A binder at this site has to handle mixed chemistry: helices that set acidic and basic side chains beside nonpolar ones, and proline-rich loops that offer both nonpolar rings and polar backbone. The target is a nitroreductase domain-containing protein from unclassified Chloroflexota, and the binder is a nanobody.

Target: MDAYKAIVTKRDTRAYTNQPIPDEMLQRILQAGRMAGSSKNTQPVRLVVIRDREWLKEVAECGKFSQPLLGAQVGIAVCCAPDGSDFDAGRAAQNMMVAAWNEGIATCPTSVHDQPCIIEKLGLPRGGEDPVTGRKGWRVVVIIALGYPEPSVPMSMGRERMRIDDYVHWERWVGR

Starting nanobody: EVQLVESGGGLVQAGGSLRLSCVASGIDLDQRPMAWYRQPPGNERDWVATISRWGTNYADSVKGRFTVSRDNAKNTLYLQMNSLEPEDTATYYCWDVLLRIWGQGTLVTVSS

Predicted complex (target, then binder):
Amino acid sequence: MDAYKAIVTKRDTRAYTNQPIPDEMLQRILQAGRMAGSSKNTQPVRLVVIRDREWLKEVAECGKFSQPLLGAQVGIAVCCAPDGSDFDAGRAAQNMMVAAWNEGIATCPTSVHDQPCIIEKLGLPRGGEDPVTGRKGWRVVVIIALGYPEPSVPMSMGRERMRIDDYVHWERWVGR
Amino acid sequence: EVQLVESGGGLVQAGGSLRLSCVASGIDLDQRPMAWYRQPPGNERDWVATISRWGTNYADSVKGRFTVSRDNAKNTLYLQMNSLEPEDTATYYCWDVLLRIWGQGTLVTVSS
């Protein structure tokens, strides 16, 4: 699949089969995340890859909207350093989701609402408050659920995309 | 137009073998992720096997008995089924993972 088609056709998918993800395919997905650019090339992102299904279910307890993790084959926690940007984490996460989609692997990003819970469960490093951002340690920005899509569950069409003319503002914010 | 056409189903005695075929048109099967599913009578479709450029995977219930393969020259996906059991009775479907398209299915009946 060409890069543009993978990007514009990717959909979040929340239901998966029990098919295992091949090791080489997972490594390719992780490589896509690792190669994401970061501010000043500081590389503030780290990944915690969760393949143990029972452990993944326990980790999912740290989030209110983490249901996709309960059926996932793999969870990838996208962790960020105290001085790191959520934008850098987002670049890594989106790279991995598009790379997975290109291979037929479905993904869904899930929110973490209980940082103390997830920090303790995953054993993220403690301390080292950043004086610029005020953050007190490493955090989990998102957990990506991964698996082959369940064929019996239709892909959500989602809401219709905003018109390009309404989405793009030239030179300044214009109108509504 | 993309089409997937399964064939090779039929009646076979327990312990027997069958080879299913799925002929594709409108797409090239080379390195493409493809799967076999089956639907036992009165049940949901169950995953059987997947083939991709990264290798093959099988459901636990068929491991060691079933083999998925493809012939790129004939644009055909195969499922070799050995040591068949009555529990293998189902309609077997070819599935294109990327387009999410089913074939029409082929019925396999395994008698005791």

All structures and outcomes here come from comparing computed models of the interface, and none is measured. Numbering is sequential along each chain rather than by an antibody scheme. Swaps are always in the binder, and each variant is built on and judged against the incumbent, the best design so far.

Q: What's the likely effect of Trp54→Ile? This CDR2 tryptophan lies against target Pro22, Glu24, Met25, Arg28 and Glu103, and hydrogen-bonds to Glu103.

A: A large predicted loss in binding, so the starting design stays. No reliable pose emerges. In this background, the binder may depend on the broad indole ring.

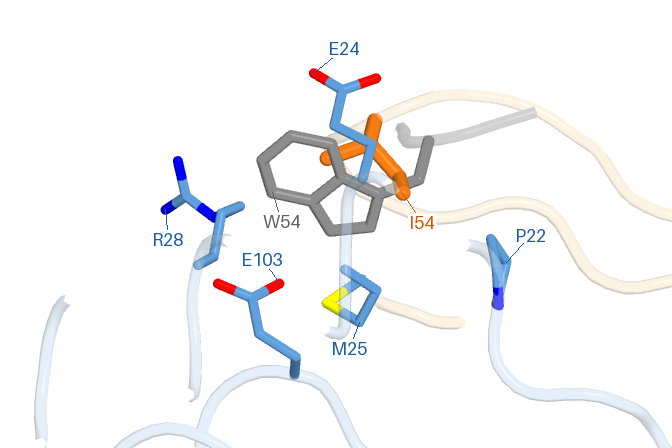
Trp54→Ile, with the old side chain gray, the new one orange, and target Pro22, Glu24, Met25, Arg28 and Glu103 blue. Throughout, dashed lines are the polar contacts of just the one model drawn; the text counts only contacts that most of the models share.

Q: What is the expected affinity change for Arg53→Ser/Leu98→Gln? Arg53 in CDR2 forms a salt bridge with target Glu103 but sits near target Arg28. Leu98 in CDR3 only grazes the target from Trp101 to Gly104.

A: A predicted increase, and both swaps carry forward. Ser53 makes side-chain and backbone hydrogen bonds to target Glu103, while Gln98 meets target Met1 and Trp101 and bonds to the latter's backbone. Binder Pro33 and Ser52 also gain contacts, though Asn57 and Val97 lose some. Relieved repulsion and new hydrogen bonds may both help, but neither swap can be credited alone.

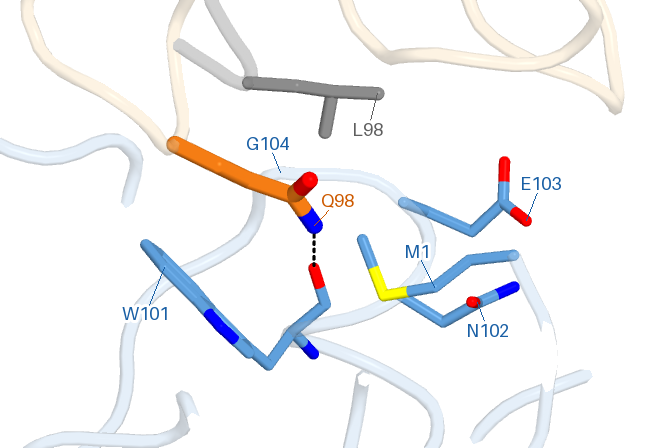
Leu98→Gln with target Met1 and Trp101 through Gly104.

Q: Where does Asp28→Thr/Trp54→Ile stand relative to the incumbent? Binder Asp28 in CDR1 has no stable contact. Trp54 now touches target Met25, Arg28 and Glu103, with a backbone hydrogen bond to Glu103.

A: Ahead in predicted binding, making it the new incumbent. Thr28 still has no stable partner, and Ile54 rests against target Glu24, Met25 and Arg28. Isoleucine may work this time because Ser53 and Gln98 now secure the pose, though Thr28 could contribute indirectly.

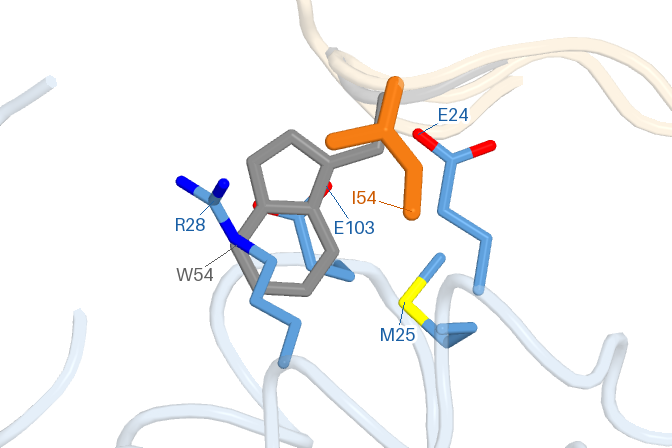
Trp54→Ile with target Glu24, Met25, Arg28 and Glu103.

Q: Weaker or stronger: the binder with Arg100→Gln? This CDR3 arginine hydrogen-bonds to the backbone of target Glu150, Pro151 and Val153 and leans on Met155.

A: Predicted to be weaker. Gln100 touches target Met155 and bonds to its backbone, but the other bonds disappear. A shorter, neutral amide probably cannot replace a guanidinium group that serves several carbonyls at once.

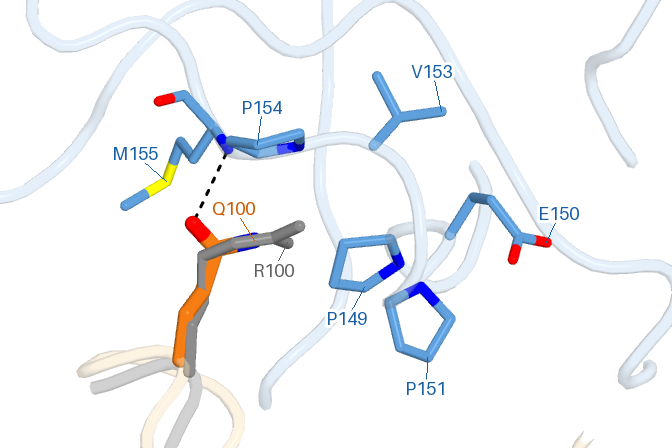
Arg100→Gln with target Pro149 through Met155.

Q: Would Ser52→Gln/Ser53→Leu disrupt binding? In CDR2, Ser52 brushes target Met25 and Glu103, and Ser53 hydrogen-bonds to Glu103.

A: Yes, the prediction is severe disruption, with no dependable pose to inspect. Leucine lacks the bonding hydroxyl, and either larger side chain could crowd the loop.

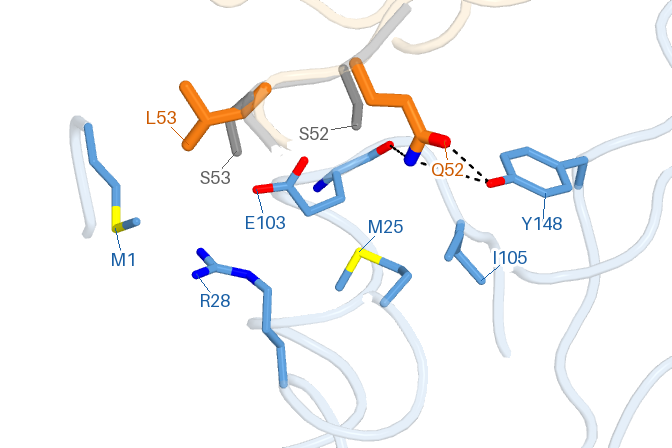
Ser52→Gln/Ser53→Leu with target Met25, Arg28, Glu103 and nearby residues.

Q: Would leaving Pro33→Tyr off the panel mean missing a better binder? This CDR1 proline sits against target Glu103 and Gly104.

A: No, predicted binding declines sharply. The complex cannot be placed with confidence, so the reason is tentative: tyrosine may be too bulky here, or the loop may need proline's rigidity.

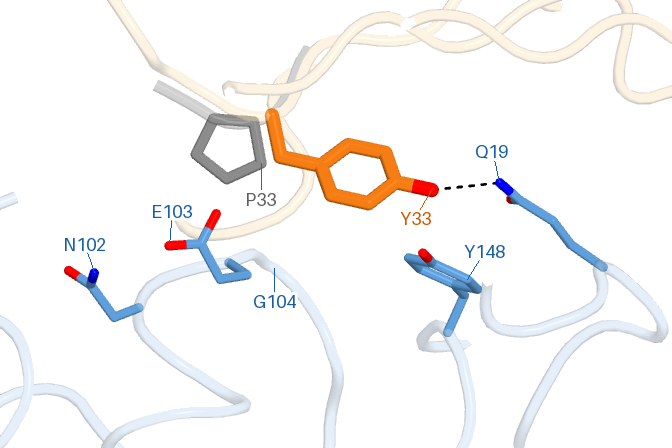
Pro33→Tyr with target Gln19, Glu103, Gly104 and Tyr148.

Q: What's the likely effect of Ser53→Glu? The serine holds target Glu103 through side-chain and backbone hydrogen bonds.

A: A predicted loss in binding. Glu53 keeps the backbone bond and gains a salt bridge with target Arg28, but brings negative charge close to Glu103. That repulsion and the missing hydroxyl probably outweigh the bridge.

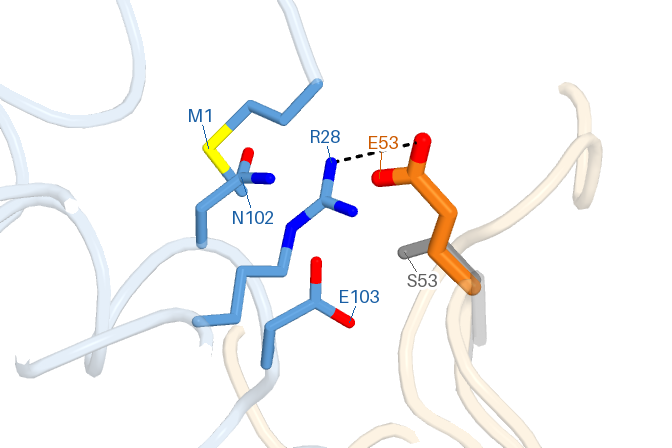
Ser53→Glu with target Met1, Arg28, Asn102 and Glu103.

Q: What is the expected affinity change for Val97→Ile? This CDR3 valine contacts target Gly104 and Pro149.

A: A predicted increase, and the variant becomes the incumbent. Ile97 has the same partners, so the contacts alone do not explain the gain. Its extra carbon may fill the space more snugly.

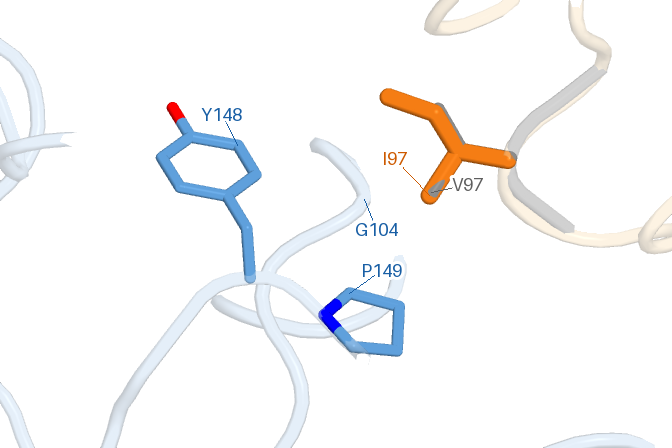
Val97→Ile with target Gly104, Tyr148 and Pro149.

Q: Where does Ser52→Thr/Ile97→Gln stand against the incumbent? Ser52 skims target Met25 and Glu103, while Ile97 rests on target Gly104 and Pro149.

A: Far behind in predicted binding. Thr52 settles against target Met25, but Gln97 makes only glancing contacts. Lost nonpolar packing at 97 is a plausible cause, although the swaps are not tested separately.

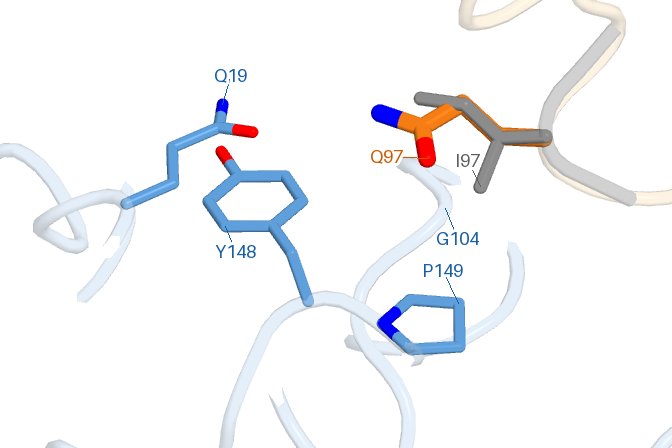
Ile97→Gln with target Gln19, Gly104, Tyr148 and Pro149.

Q: Weaker or stronger: the binder with Ser52→Asp/Arg100→Pro? Ser52 lies at the edge of target Met25 and Glu103, and Arg100 bonds to the backbone of the target's Pro151 loop.

A: Much weaker, as modelled. Asp52 touches target Met25 but puts its charge near Glu103. Pro100 keeps contact with target Met155 and has no hydrogen bond to donate. Either defect could be costly.

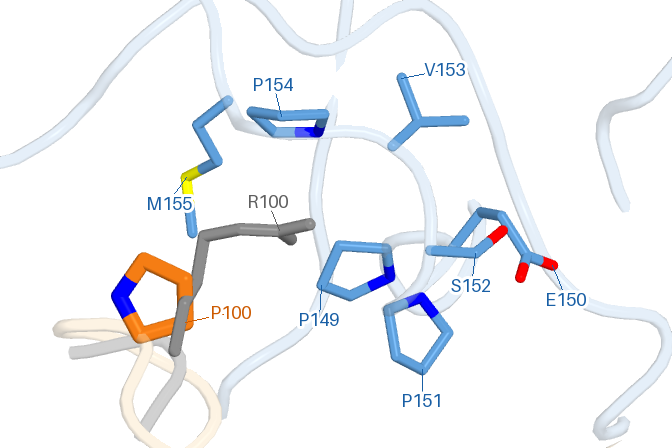
Arg100→Pro with target Pro149 through Met155.

Q: Would Ile54→Leu/Arg100→Lys disrupt binding? Ile54 covers target Glu24, Met25 and Arg28, while Arg100 holds the backbone of target Glu150, Pro151 and Val153.

A: Yes, predicted binding falls steeply. Leu54 trades target Glu24 for Glu103, Lys100 hardly reaches the loop, and binder Gln98 loses target Met1. Positive charge alone seems unable to preserve arginine's bonds, though the leucine may share the blame.

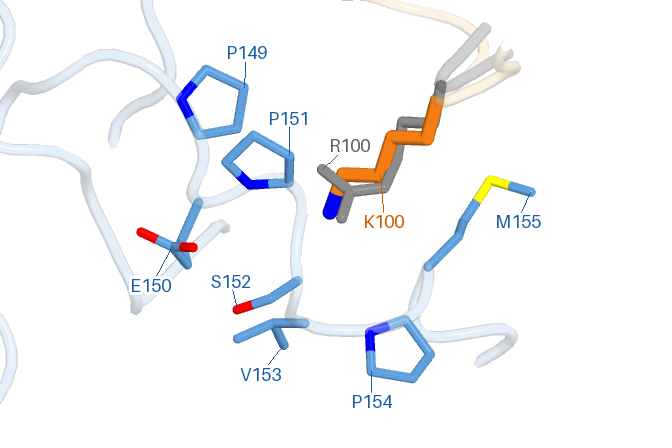
Arg100→Lys with target Pro149 through Met155.

Q: Would leaving out Ser53→Phe/Ile54→Arg mean missing a better binder? Ser53 bonds to target Glu103, and Ile54 lies along target Glu24, Met25 and Arg28.

A: No, binding is expected to be far worse. Phe53 retains only the backbone bond. Arg54 forms a salt bridge with target Glu24 but also approaches Arg28, so repulsion may compound the loss of the hydroxyl.

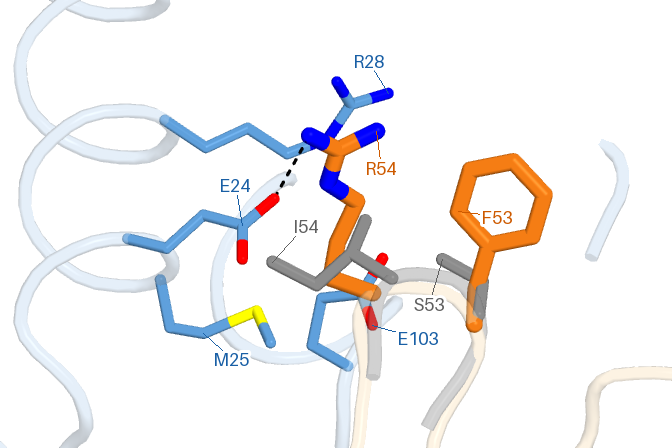
Ser53→Phe/Ile54→Arg with target Glu24, Met25, Arg28 and Glu103.

Q: What's the likely effect of Thr50→Gln/Ser52→Ala? Thr50 in CDR2 hydrogen-bonds to target Gln19, and Ser52 lightly touches target Met25 and Glu103.

A: A large predicted loss. Gln50 bonds to target Gln19 and Tyr148, and Ala52 stays peripheral, but the binder's framework Trp47 loses its bond to Gln19. These contacts do not readily explain so large a drop.

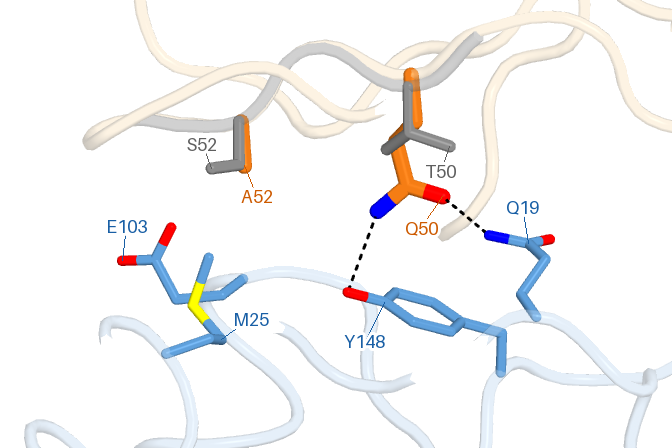
Thr50→Gln/Ser52→Ala with target Gln19, Met25, Glu103 and Tyr148.

Q: What is the expected affinity change for Ile54→Gln/Gln98→Met? Ile54 contacts target Glu24, Met25 and Arg28. Gln98 touches target Met1 and Trp101 and bonds to the Trp101 backbone.

A: A large predicted decrease. Gln54 bonds to target Arg28 and Glu103 but leaves Glu24, and Met98 keeps only the packing against Trp101. Binder Arg100 also shifts, exchanging its bonds to target Glu150 and Pro151 for one to Thr13. The cost may be spread across these sites.

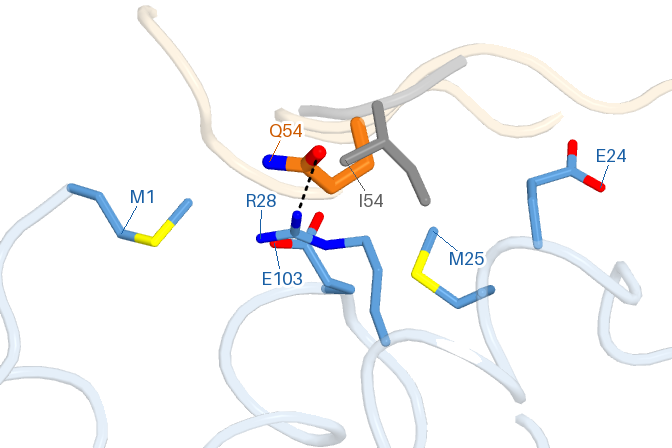
Ile54→Gln with target Glu24, Met25, Arg28 and Glu103.

Q: Where does Ile54→Glu/Trp95→Met stand relative to the incumbent? Ile54 meets target Glu24, Met25 and Arg28, and Trp95 in CDR3 lies against target Pro151.

A: Far behind in the prediction, and without a trustworthy pose. Glutamate might be repelled by target Glu24 and Glu103, while methionine removes an aromatic face well suited to proline.

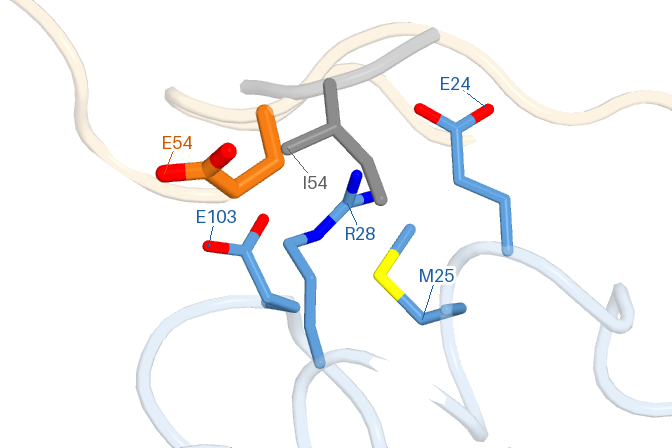
Ile54→Glu with target Glu24, Met25, Arg28 and Glu103.

Q: Weaker or stronger: the binder with Trp95→Tyr/Gln98→Asn? Trp95 touches target Pro151, and Gln98 engages target Met1 and Trp101.

A: Predicted to be much weaker. Tyr95 still meets target Pro151, and Asn98 keeps its bond to Trp101 but misses Met1. Binder Trp47 loses its bond to target Gln19, and binder Arg100 those to Glu150 and Pro151. The smaller side chains may subtly reseat the whole nanobody.

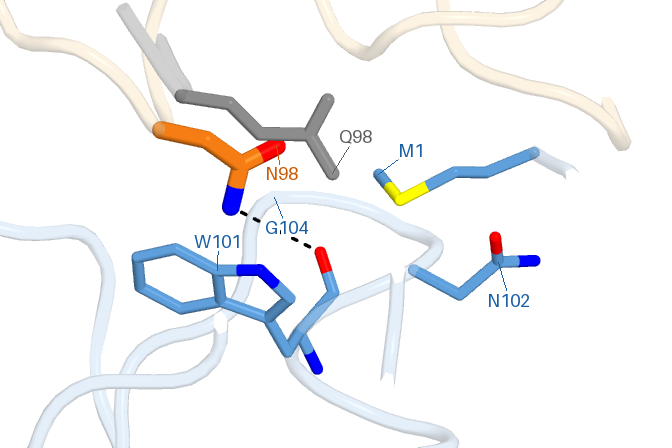
Gln98→Asn with target Met1, Trp101, Asn102 and Gly104.

The best design overall carries Asp28→Thr/Arg53→Ser/Trp54→Ile/Val97→Ile/Leu98→Gln. It is predicted to bind far better than the start, with a confidently modelled interface.

Final nanobody: EVQLVESGGGLVQAGGSLRLSCVASGITLDQRPMAWYRQPPGNERDWVATISSIGTNYADSVKGRFTVSRDNAKNTLYLQMNSLEPEDTATYYCWDIQLRIWGQGTLVTVSS

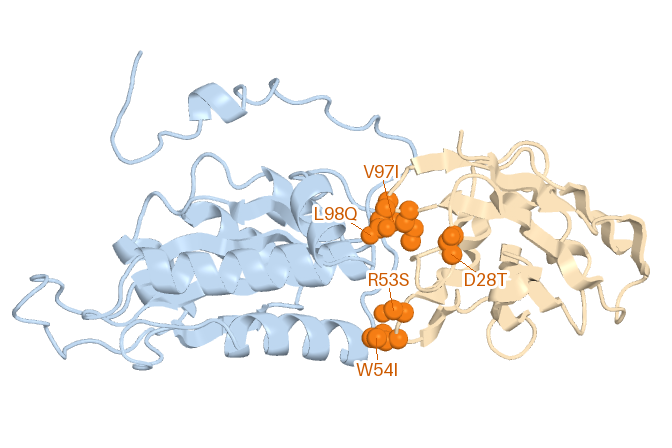
The final complex, with the target pale blue, the binder pale orange and side chains that differ from the start as orange spheres.

The predictions favor a binder that meets target Glu103 with a small, neutral hydrogen-bonder, Ser53, and with compact Pro33. In that setting, nonpolar Ile54 suits the target helix around Met25. In CDR3 they favor Ile97 against target Gly104 and Pro149, Gln98 reaching Met1 and the Trp101 backbone, and Arg100 bonding along the Pro151 loop. The binder's aromatic Tyr37, Trp95 and Trp102 gather around target Pro151, while its Trp47 and Thr50 hydrogen-bond to target Gln19.

They disfavor charge at binder positions 52 to 54, where a salt bridge can come with a like-charged neighbor, as well as bulk at 33 or 53 and replacement of Arg100. Every variant that changes Ser52 fares much worse, but always alongside another swap, so that lesson is less certain, as are those for positions 50, 95 and 98.